The target was a YchJ family protein from an unclassified Glaciecola, possibly a single domain of it. Its sequence: MNQPQNCPCGSQQTFKLCCEPFICGLQVPATAEQLMRSRYSAYATLAYQYIADTYAELPRATLDANTLAAHDKATQWKALEVLQAQGDTVSFKAYYLADGQYYCMHEISQFVKENGQWRYLKGEMQNGAGKLDIGRNSACPCNSGKKFKRCCASA

The starting design was a 94-residue helical minibinder: SEKEKEEKEAKEELEEGIEALEKSIKFMPKSQKKAAEKILKLKDLLFKDFDDKKAAEYAREILEEAKEFPYPGHHGIFFFILGAAFRLLELREQ

Folding the sequences together gives this model.
């Protein structure tokens, strides 16, 4: 029997009680942070239509779910750490494995409201982003409580 | 005029996106740096050369290449810039 899984976004709630209601359309995110967390969880659960639908109008005009899926196919999202969320901006670090290498996406993301609903507009990468050289004995960035060598590095 | 206001806004959005891309490019995987450099070249076509036909052609090429990028999460700035560029090109047409 499978246990309920913690939400990929790192909120310490289950996916069913945290991001799934937004992704499946039962609820609408009330804050930019809720939208950002749900979009991360959508990447982690391959819900690309939700990601496409929640872009602001300008970037949405040139993308679709198939394009997003193609971009994401070789990526394993490992952890999300929200650093600050205020108004229409969210600062975060997302950790992912791509091409056998571990990366940090450190971004300040800007959101806007369109017809009363939050949408992702754009982001700017910050210092500390890019390829990581994580020591095998260091704490794993996925927040499992395990060393990197016993967690994400062995996957 | 309203058209002139909309064109100015589209240009400012495009310039904003390009600035954000310029600050981000050093953190990108090698495969996305090449695409990012192509997007930055679009700036010259639109604002230096005013060659809208070549700019549109180049933007479509970049969009097709973006479908092959393996770098998740930063595609929003690419799509923001491309969206702004196509809107500016549309406003410059009759």
């Amino acid at each position: 029997m499978n246990q309920p899984q913690n939400c990929p976004c790192g909120s310490q709630q289950t996916f069913k009680l945290c991001c799934e209601p937004f992704i499946c359309g039962l609820q609408v995110p009330a804050t930019a942070e809720q939208l950002m967390r749900s979009r991360y969880s959508a990447y982690a659960t391959l819900a690309y239509q939700y990601i496409a639908d929640t872009y602001a109008e300008l970037p949405r005009a040139t993308l679709d779910a198939n394009t997003l899926a193609a971009h994401d196919k070789a990526t394993q999202w490992k952890a999300l750490e929200v650093l600050q969320a205020q108004g229409d901006t969210v600062s975060f670090k997302a950790y992912y494995l791509a091409d056998g290498q571990y990366y940090c996406m450190h971004e300040i993301s800007q959101f806007v409201k369109e017809n009363g609903q939050w949408r992702y507009l754009k982001g700017e990468m910050q210092n500390g982003a890019g390829k990581l050289d994580i020591g095998r004995n260091s704490a794993c960035p996925c927040n499992s409580g395990k060393k990197f060598k016993r967690c994400c590095a062995s996957a | 005029s309203e058209k002139e206001k909309e064109e100015k806004e589209a240009k400012e959005e495009l310039e904003e996106g390009i600035e954000a891309l310029e600050k981000s490019i050093k953190f990108m995987p090698k495969s996305q740096k090449k695409a990012a450099e192509k997007i930055l070249k679009l700036k010259d076509l639109l604002f230096k050369d005013f060659d809208d036909k070549k700019a549109a052609e180049y933007a479509r090429e970049i969009l097709e290449e973006a479908k092959e990028f393996p770098y998740p999460g930063h595609h929003g700035i690419f799509f923001f810039i491309l969206g702004a560029a196509f809107r500016l090109l549309e406003l410059r047409e009759q």

The binder's helix 1 lay along a target strand, where E16 and K23 formed salt bridges with the target's K122 and E124, and S24 and F27 met its M125. Helices 3 and 4 covered the target's helical stretch from L58 to H71. The loop between them reached toward the target's W77 and M105. Every structure and outcome that follows came from computation, with no experimental test.

## Variant 1: S24I

In helix 1, S24I replaced a serine that packed against the target's M125 and hydrogen-bonded to its backbone. Predicted affinity fell. The isoleucine only grazed M125, the binder shifted, and its F27 lost contact with the target's Q126. A small hydroxyl probably suited this spot because it could pair with exposed backbone, which a hydrocarbon side chain cannot do.

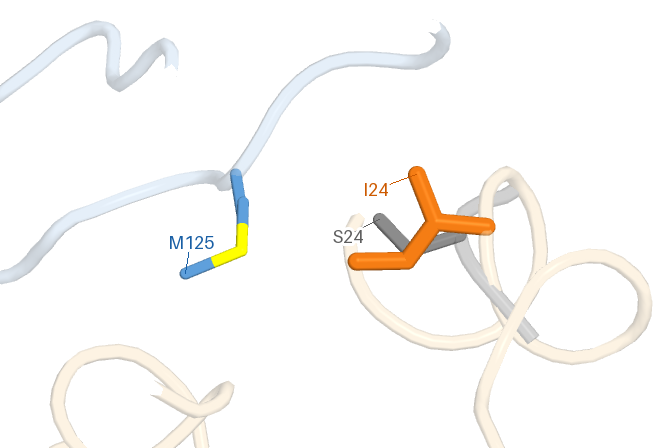
S24I beside the target's M125, with the old binder laid onto the new pose; the old side chain is gray, the new one orange and target residues blue. These views use one predicted model apiece and draw its polar contacts as dashes; the text follows the consensus of the predictions, so the two can differ.

## Variant 2: P72R, L82Y, A84M

P72R changed a loop proline that rested on the target's T75 and W77. In helix 4, L82Y replaced a leucine that brushed the target's T62, and A84M an alanine against its L58. The modelled interface deteriorated. R72 made only glancing contacts, while Y82 and M84 reached nothing new, and the binder's E13 and F80 both lost L58. Giving up the proline's packing may have mattered, as may crowding around L58.

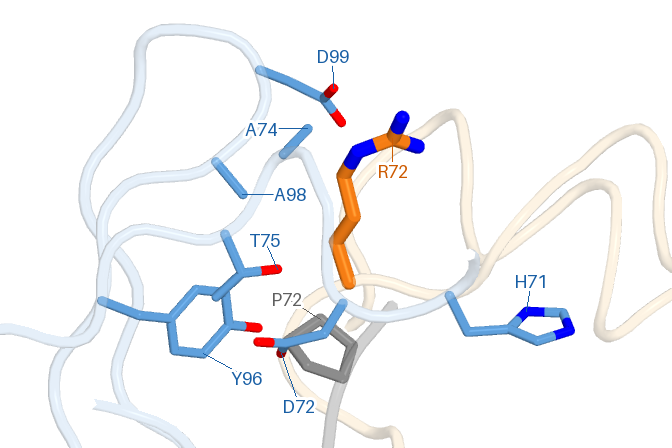
P72R among target residues including H71, T75 and Y96.

## Variant 3: L63Y

L63Y enlarged a helix 3 leucine that packed on the target's T62. This was predicted to destabilize the complex. The tyrosine kept that packing and added a hydrogen bond to the backbone of T62, and the binder's Y71 gained a backbone hydrogen bond to the target's T75. These contacts did not explain the decline, so extra hydrogen bonds were no guarantee of progress.

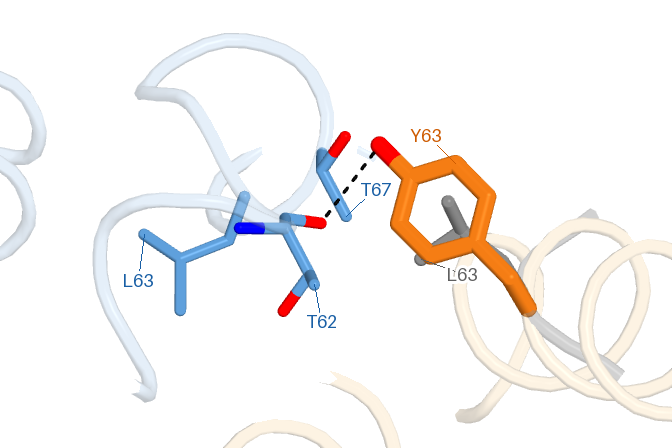
L63Y near the target's T62, L63 and T67.

## Variant 4: E16K, Y71H, F80Y

E16K reversed the charge facing the target's K122, and Y71H changed a loop residue that skimmed the target's H71. F80Y added a hydroxyl to a helix 4 ring lying against the target's L58, P59, L121 and K122. Predicted affinity hardly moved, and the starting design remained the running best. The salt bridge vanished, as did packing between the binder's A20 and the target's E124. However, the new histidine hydrogen-bonded to the target's Y96 and packed on Y103, while Y80 kept the phenylalanine's partners. Gains and losses may have cancelled.

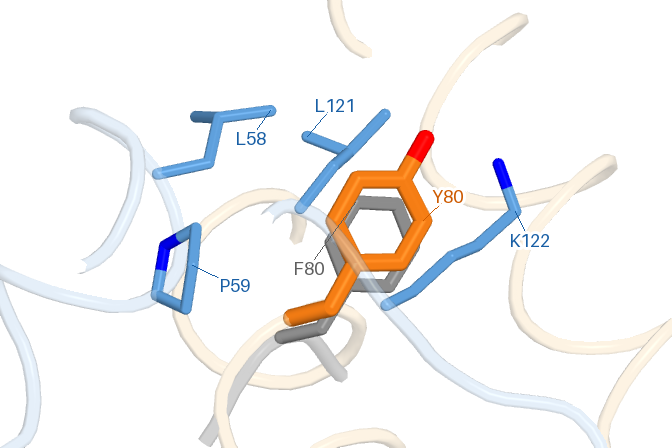
F80Y against the target's L58, P59, L121 and K122.

## Variant 5: A20R, Y71R, G83A

A20R replaced the helix 1 alanine touching the target's E124, and Y71R the loop tyrosine near its H71. G83A added a methyl group where helix 4 just grazed the target's L58 and T62. The combination was predicted to be severely damaging. No reliable binding arrangement emerged, leaving no contacts to interpret. Perhaps the arginines were too long, or the glycine marked a gap too tight for a side chain.

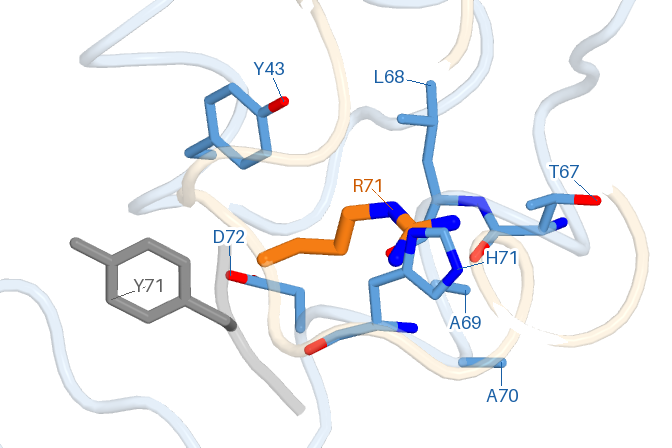
Y71R near the target's Y43, H71 and D72, with the variant laid onto the earlier design's pose.

## Variant 6: A20I, Y71P, F80Y

A20I enlarged the alanine against the target's E124, and Y71P replaced the tyrosine skimming its H71. F80Y again changed the ring between the target's L58 and L121. Predicted affinity rose, and all three mutations entered the running best.

I20 packed on both K122 and E124, plausibly using the hydrocarbon portions of those charged target side chains. P71 lightly touched a patch including the target's Y43, W77 and Y96, and may have stiffened the loop. Y80 kept L58, L121 and K122 but lost P59. Since F80Y had also appeared in a neutral variant, the other mutations were likelier contributors, though neither was isolated.

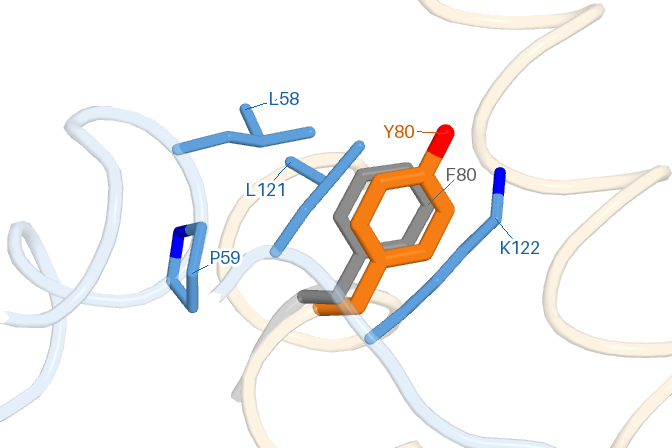
F80Y with the target's L58, P59, L121 and K122.

## Variant 7: F27T, P29M, Y80I

F27T removed a helix 1 ring spanning the target's M125, Q126, N127 and A129. P29M changed a loop residue with no lasting target contact, and Y80I replaced the ring against the target's L58, L121 and K122. The modelled interface deteriorated sharply, and the binder could no longer be placed with confidence. Short, branched side chains probably could not cover the surfaces that the two rings had occupied.

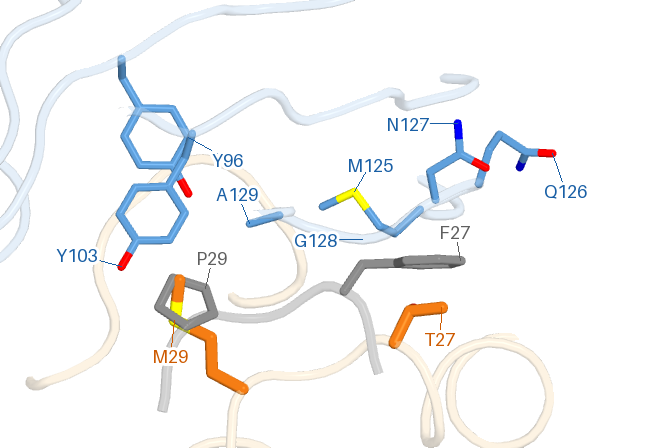
F27T and P29M near target residues including Y96, M125, Q126 and N127.

## Variant 8: I39L

I39L altered a helix 2 residue that had no steady contact with the target. The swap was predicted to be tolerated, without benefit, and was not kept. Leucine made no steady contact either, as might be expected of a conservative change away from the interface.

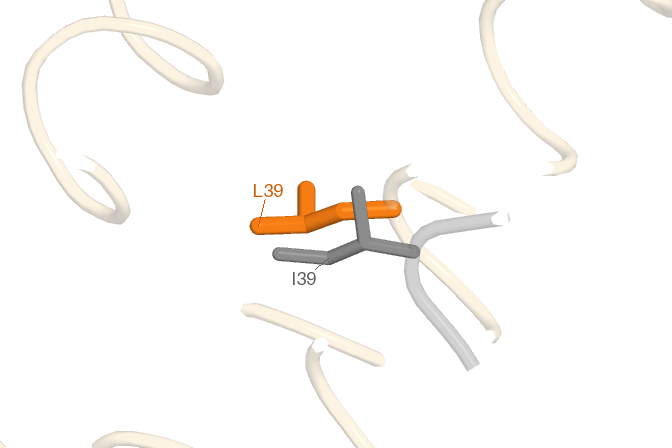
I39L, with no target residue close enough to be drawn.

## Variant 9: P70L, H75F, G83F

In the loop, P70L replaced a proline brushing the target's T75, and H75F a histidine that by then lacked a steady partner. G83F put a ring on the glycine near the target's L58 and T62. Together they were predicted to destabilize the complex greatly, and no dependable pose was found. Both variants that replaced G83 had fared this way, suggesting little room there, although the loop changes could also have been responsible.

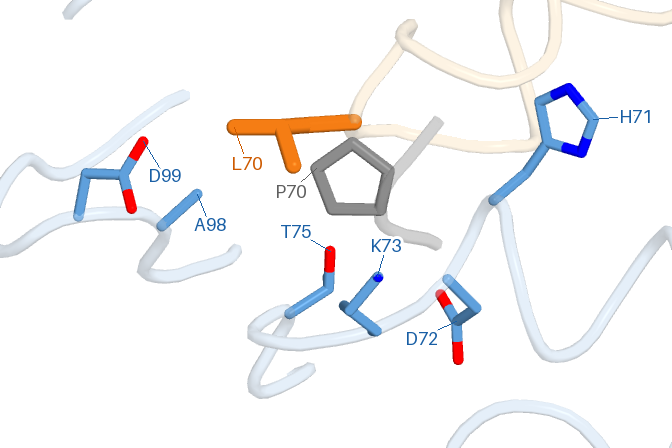
P70L near target residues including H71, D72 and T75.

## Variant 10: E16V, I20V, P29K

E16V removed the glutamate paired with the target's K122, and I20V shortened the isoleucine on its K122 and E124. P29K changed the proline that lacked a target partner. Predicted affinity was essentially unchanged, so the running best stood. V16 scarcely reached K122, V20 held only E124, and K29 found no partner, while the binder's K23 gained packing on E124. The salt bridge at position 16 again appeared dispensable.

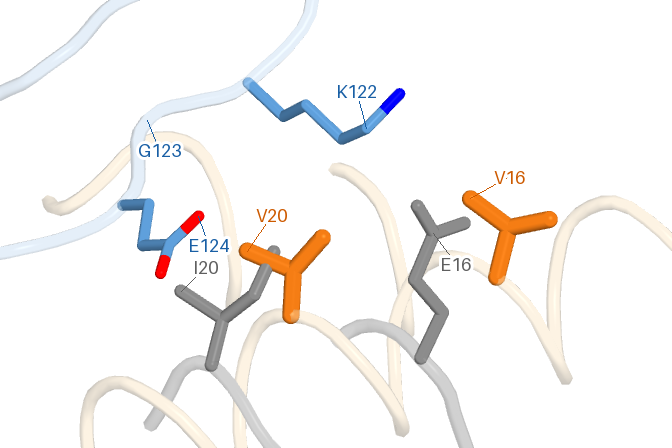
I20V and E16V beside the target's K122, G123 and E124.

## Variant 11: K67W, P72E, I77Y

K67W replaced a helix 3 lysine that packed on the target's T67 and made a backbone hydrogen bond to its H71. P72E changed the proline now lying on the target's W77, Y96 and M105, and I77Y a helix 4 residue grazing its K122 and G123. The set was predicted to be damaging.

W67 spread onto the target's L63, L68 and H71, and E72 formed a salt bridge with its R39. Yet position 72 lost Y96, Y77 gained nothing, and the binder's R87 left the target's L58. Both replacements of P72 had accompanied a decline, hinting that the loop depended on proline's shape.

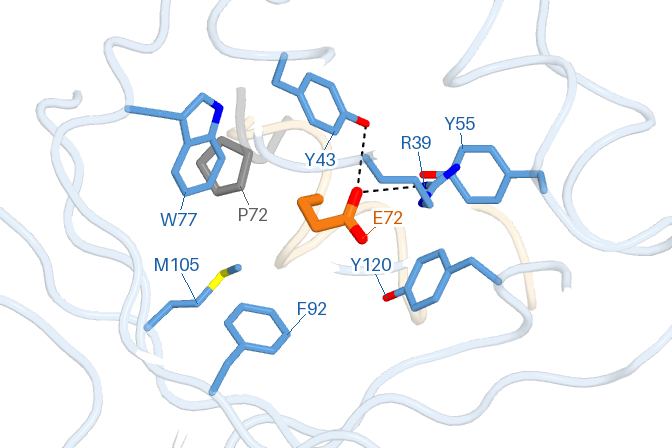
P72E among target residues including R39, W77 and M105.

## Variant 12: E16Y, F69N, Y80I

E16Y replaced the partner of the target's K122, and F69N a loop ring just touching its H71. Y80I again removed the ring against the target's L58, L121 and K122. Predicted affinity fell steeply, with no credible docked arrangement. Y80I was shared with variant 7, strengthening the suspicion that this position needed an aromatic side chain, though it was never tried alone.

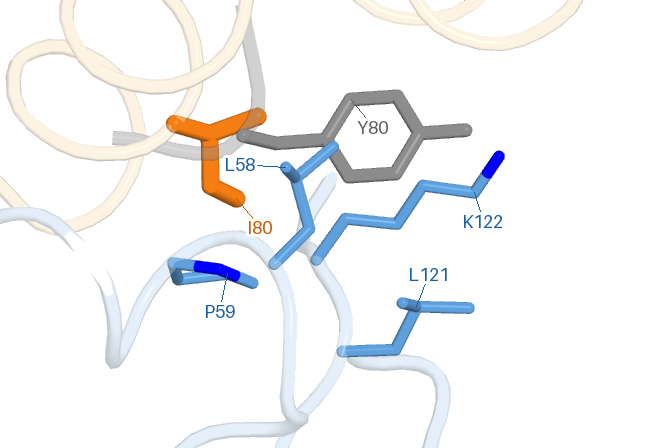
Y80I with the target's L58, P59, L121 and K122.

## Variant 13: A66I, F79Y, A84I

A66I enlarged a helix 3 alanine by then without a steady contact. In helix 4, F79Y changed a ring on the target's P59 and L63, and A84I an alanine just reaching its L58. The modelled interface was about as good as before, and none was retained. I66 made a backbone hydrogen bond to the target's H71, Y79 added T62 and a hydrogen bond to H71, and I84 packed on L58. Other contacts appeared too, but the binder's E13 and Y80 lost L58. As in variant 2, a larger residue 84 may simply have displaced its neighbors.

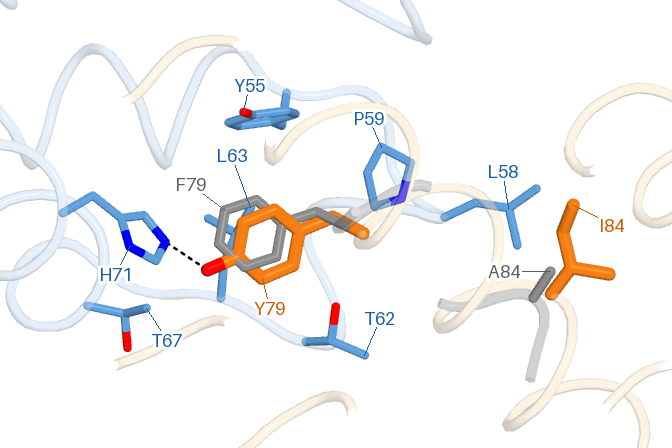
F79Y and A84I near target residues including L58, P59, T62 and H71.

## Variant 14: K67V

K67V shortened the helix 3 lysine that packed on the target's T67 and hydrogen-bonded through its backbone to H71. The mutation was predicted to stabilize the complex and joined the running best. Valine lost the hydrogen bond but packed on both T67 and H71. Elsewhere, the binder's M28, P72 and H74 gained packing on the target's M125, D72 and M105, respectively. A compact nonpolar side chain probably let the surfaces settle together better than a long, charged one.

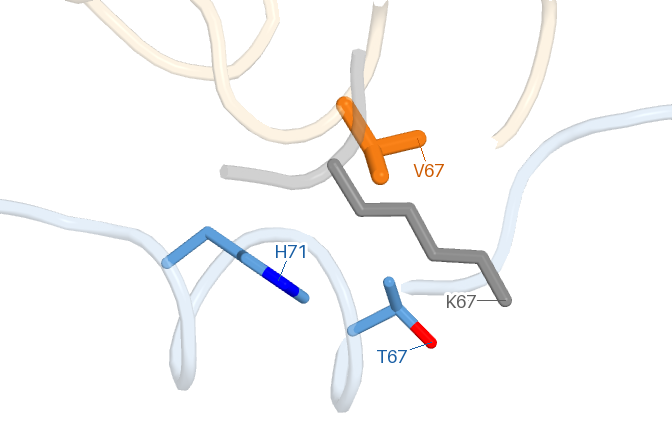
K67V against the target's T67 and H71.

## Variant 15: E13N, P29D, H74R

E13N changed a helix 1 residue on the target's L58, P29D the proline without a target partner, and H74R a loop histidine on the target's M105. These mutations were predicted to be advantageous, and all were kept. N13 retained L58, and D29 made no steady contact. R74 reached beyond M105 to the target's Y43, W77 and F92, while the binder's P72 gained a backbone hydrogen bond to Y43. Arginine's long chain and flat, charged tip can lie well against aromatic rings, making H74R the likeliest contributor, though it was not isolated.

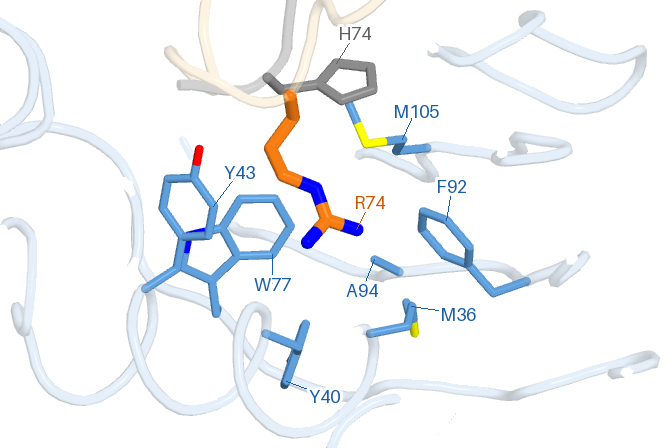
H74R among target residues including Y43, W77, F92 and M105.

## The final design

The overall best was variant 15, carrying E13N, A20I, P29D, K67V, Y71P, H74R and F80Y: SEKEKEEKEAKENLEEGIEILEKSIKFMDKSQKKAAEKILKLKDLLFKDFDDKKAAEYAREILEEAVEFPPPGRHGIFFYILGAAFRLLELREQ

Its interface was modelled with confidence, and its predicted affinity was far above that of the start.

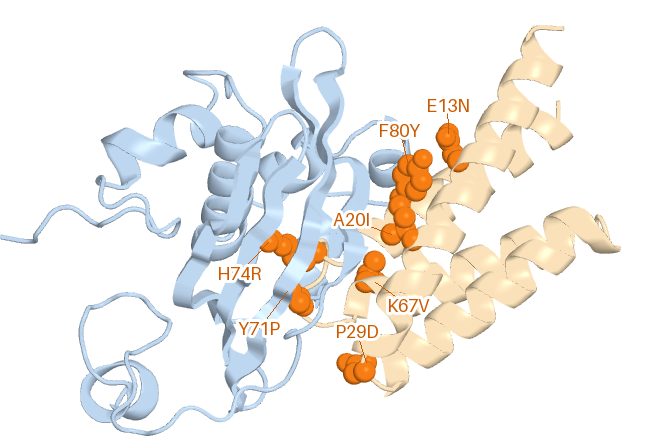
The whole final complex, with the target pale blue, the binder pale orange and side chains that differ from the start as orange spheres.

## What the target wanted

Along the target's K122 to N127 stretch, the predictions favored a branched nonpolar residue at binder position 20, a backbone-bonding serine at 24 and a ring at 27. K23 held a salt bridge to the target's E124, whereas the one from E16 seemed optional. Around the target's L58 to H71, they favored leucine at 63, compact valine at 67, and aromatic residues at 79 and 80. For the target's aromatic patch around Y43 and W77, they favored a loop with prolines at 71 and 72 and arginine at 74.

The predictions argued against isoleucine at 24 and tyrosine at 63, each tried alone. More tentatively, from combined mutations, they argued against replacing P72, adding a side chain at G83 or removing the rings at 27 and 80. Extra bulk and additional polar bonds often brought no predicted gain, so close fit appeared to matter more.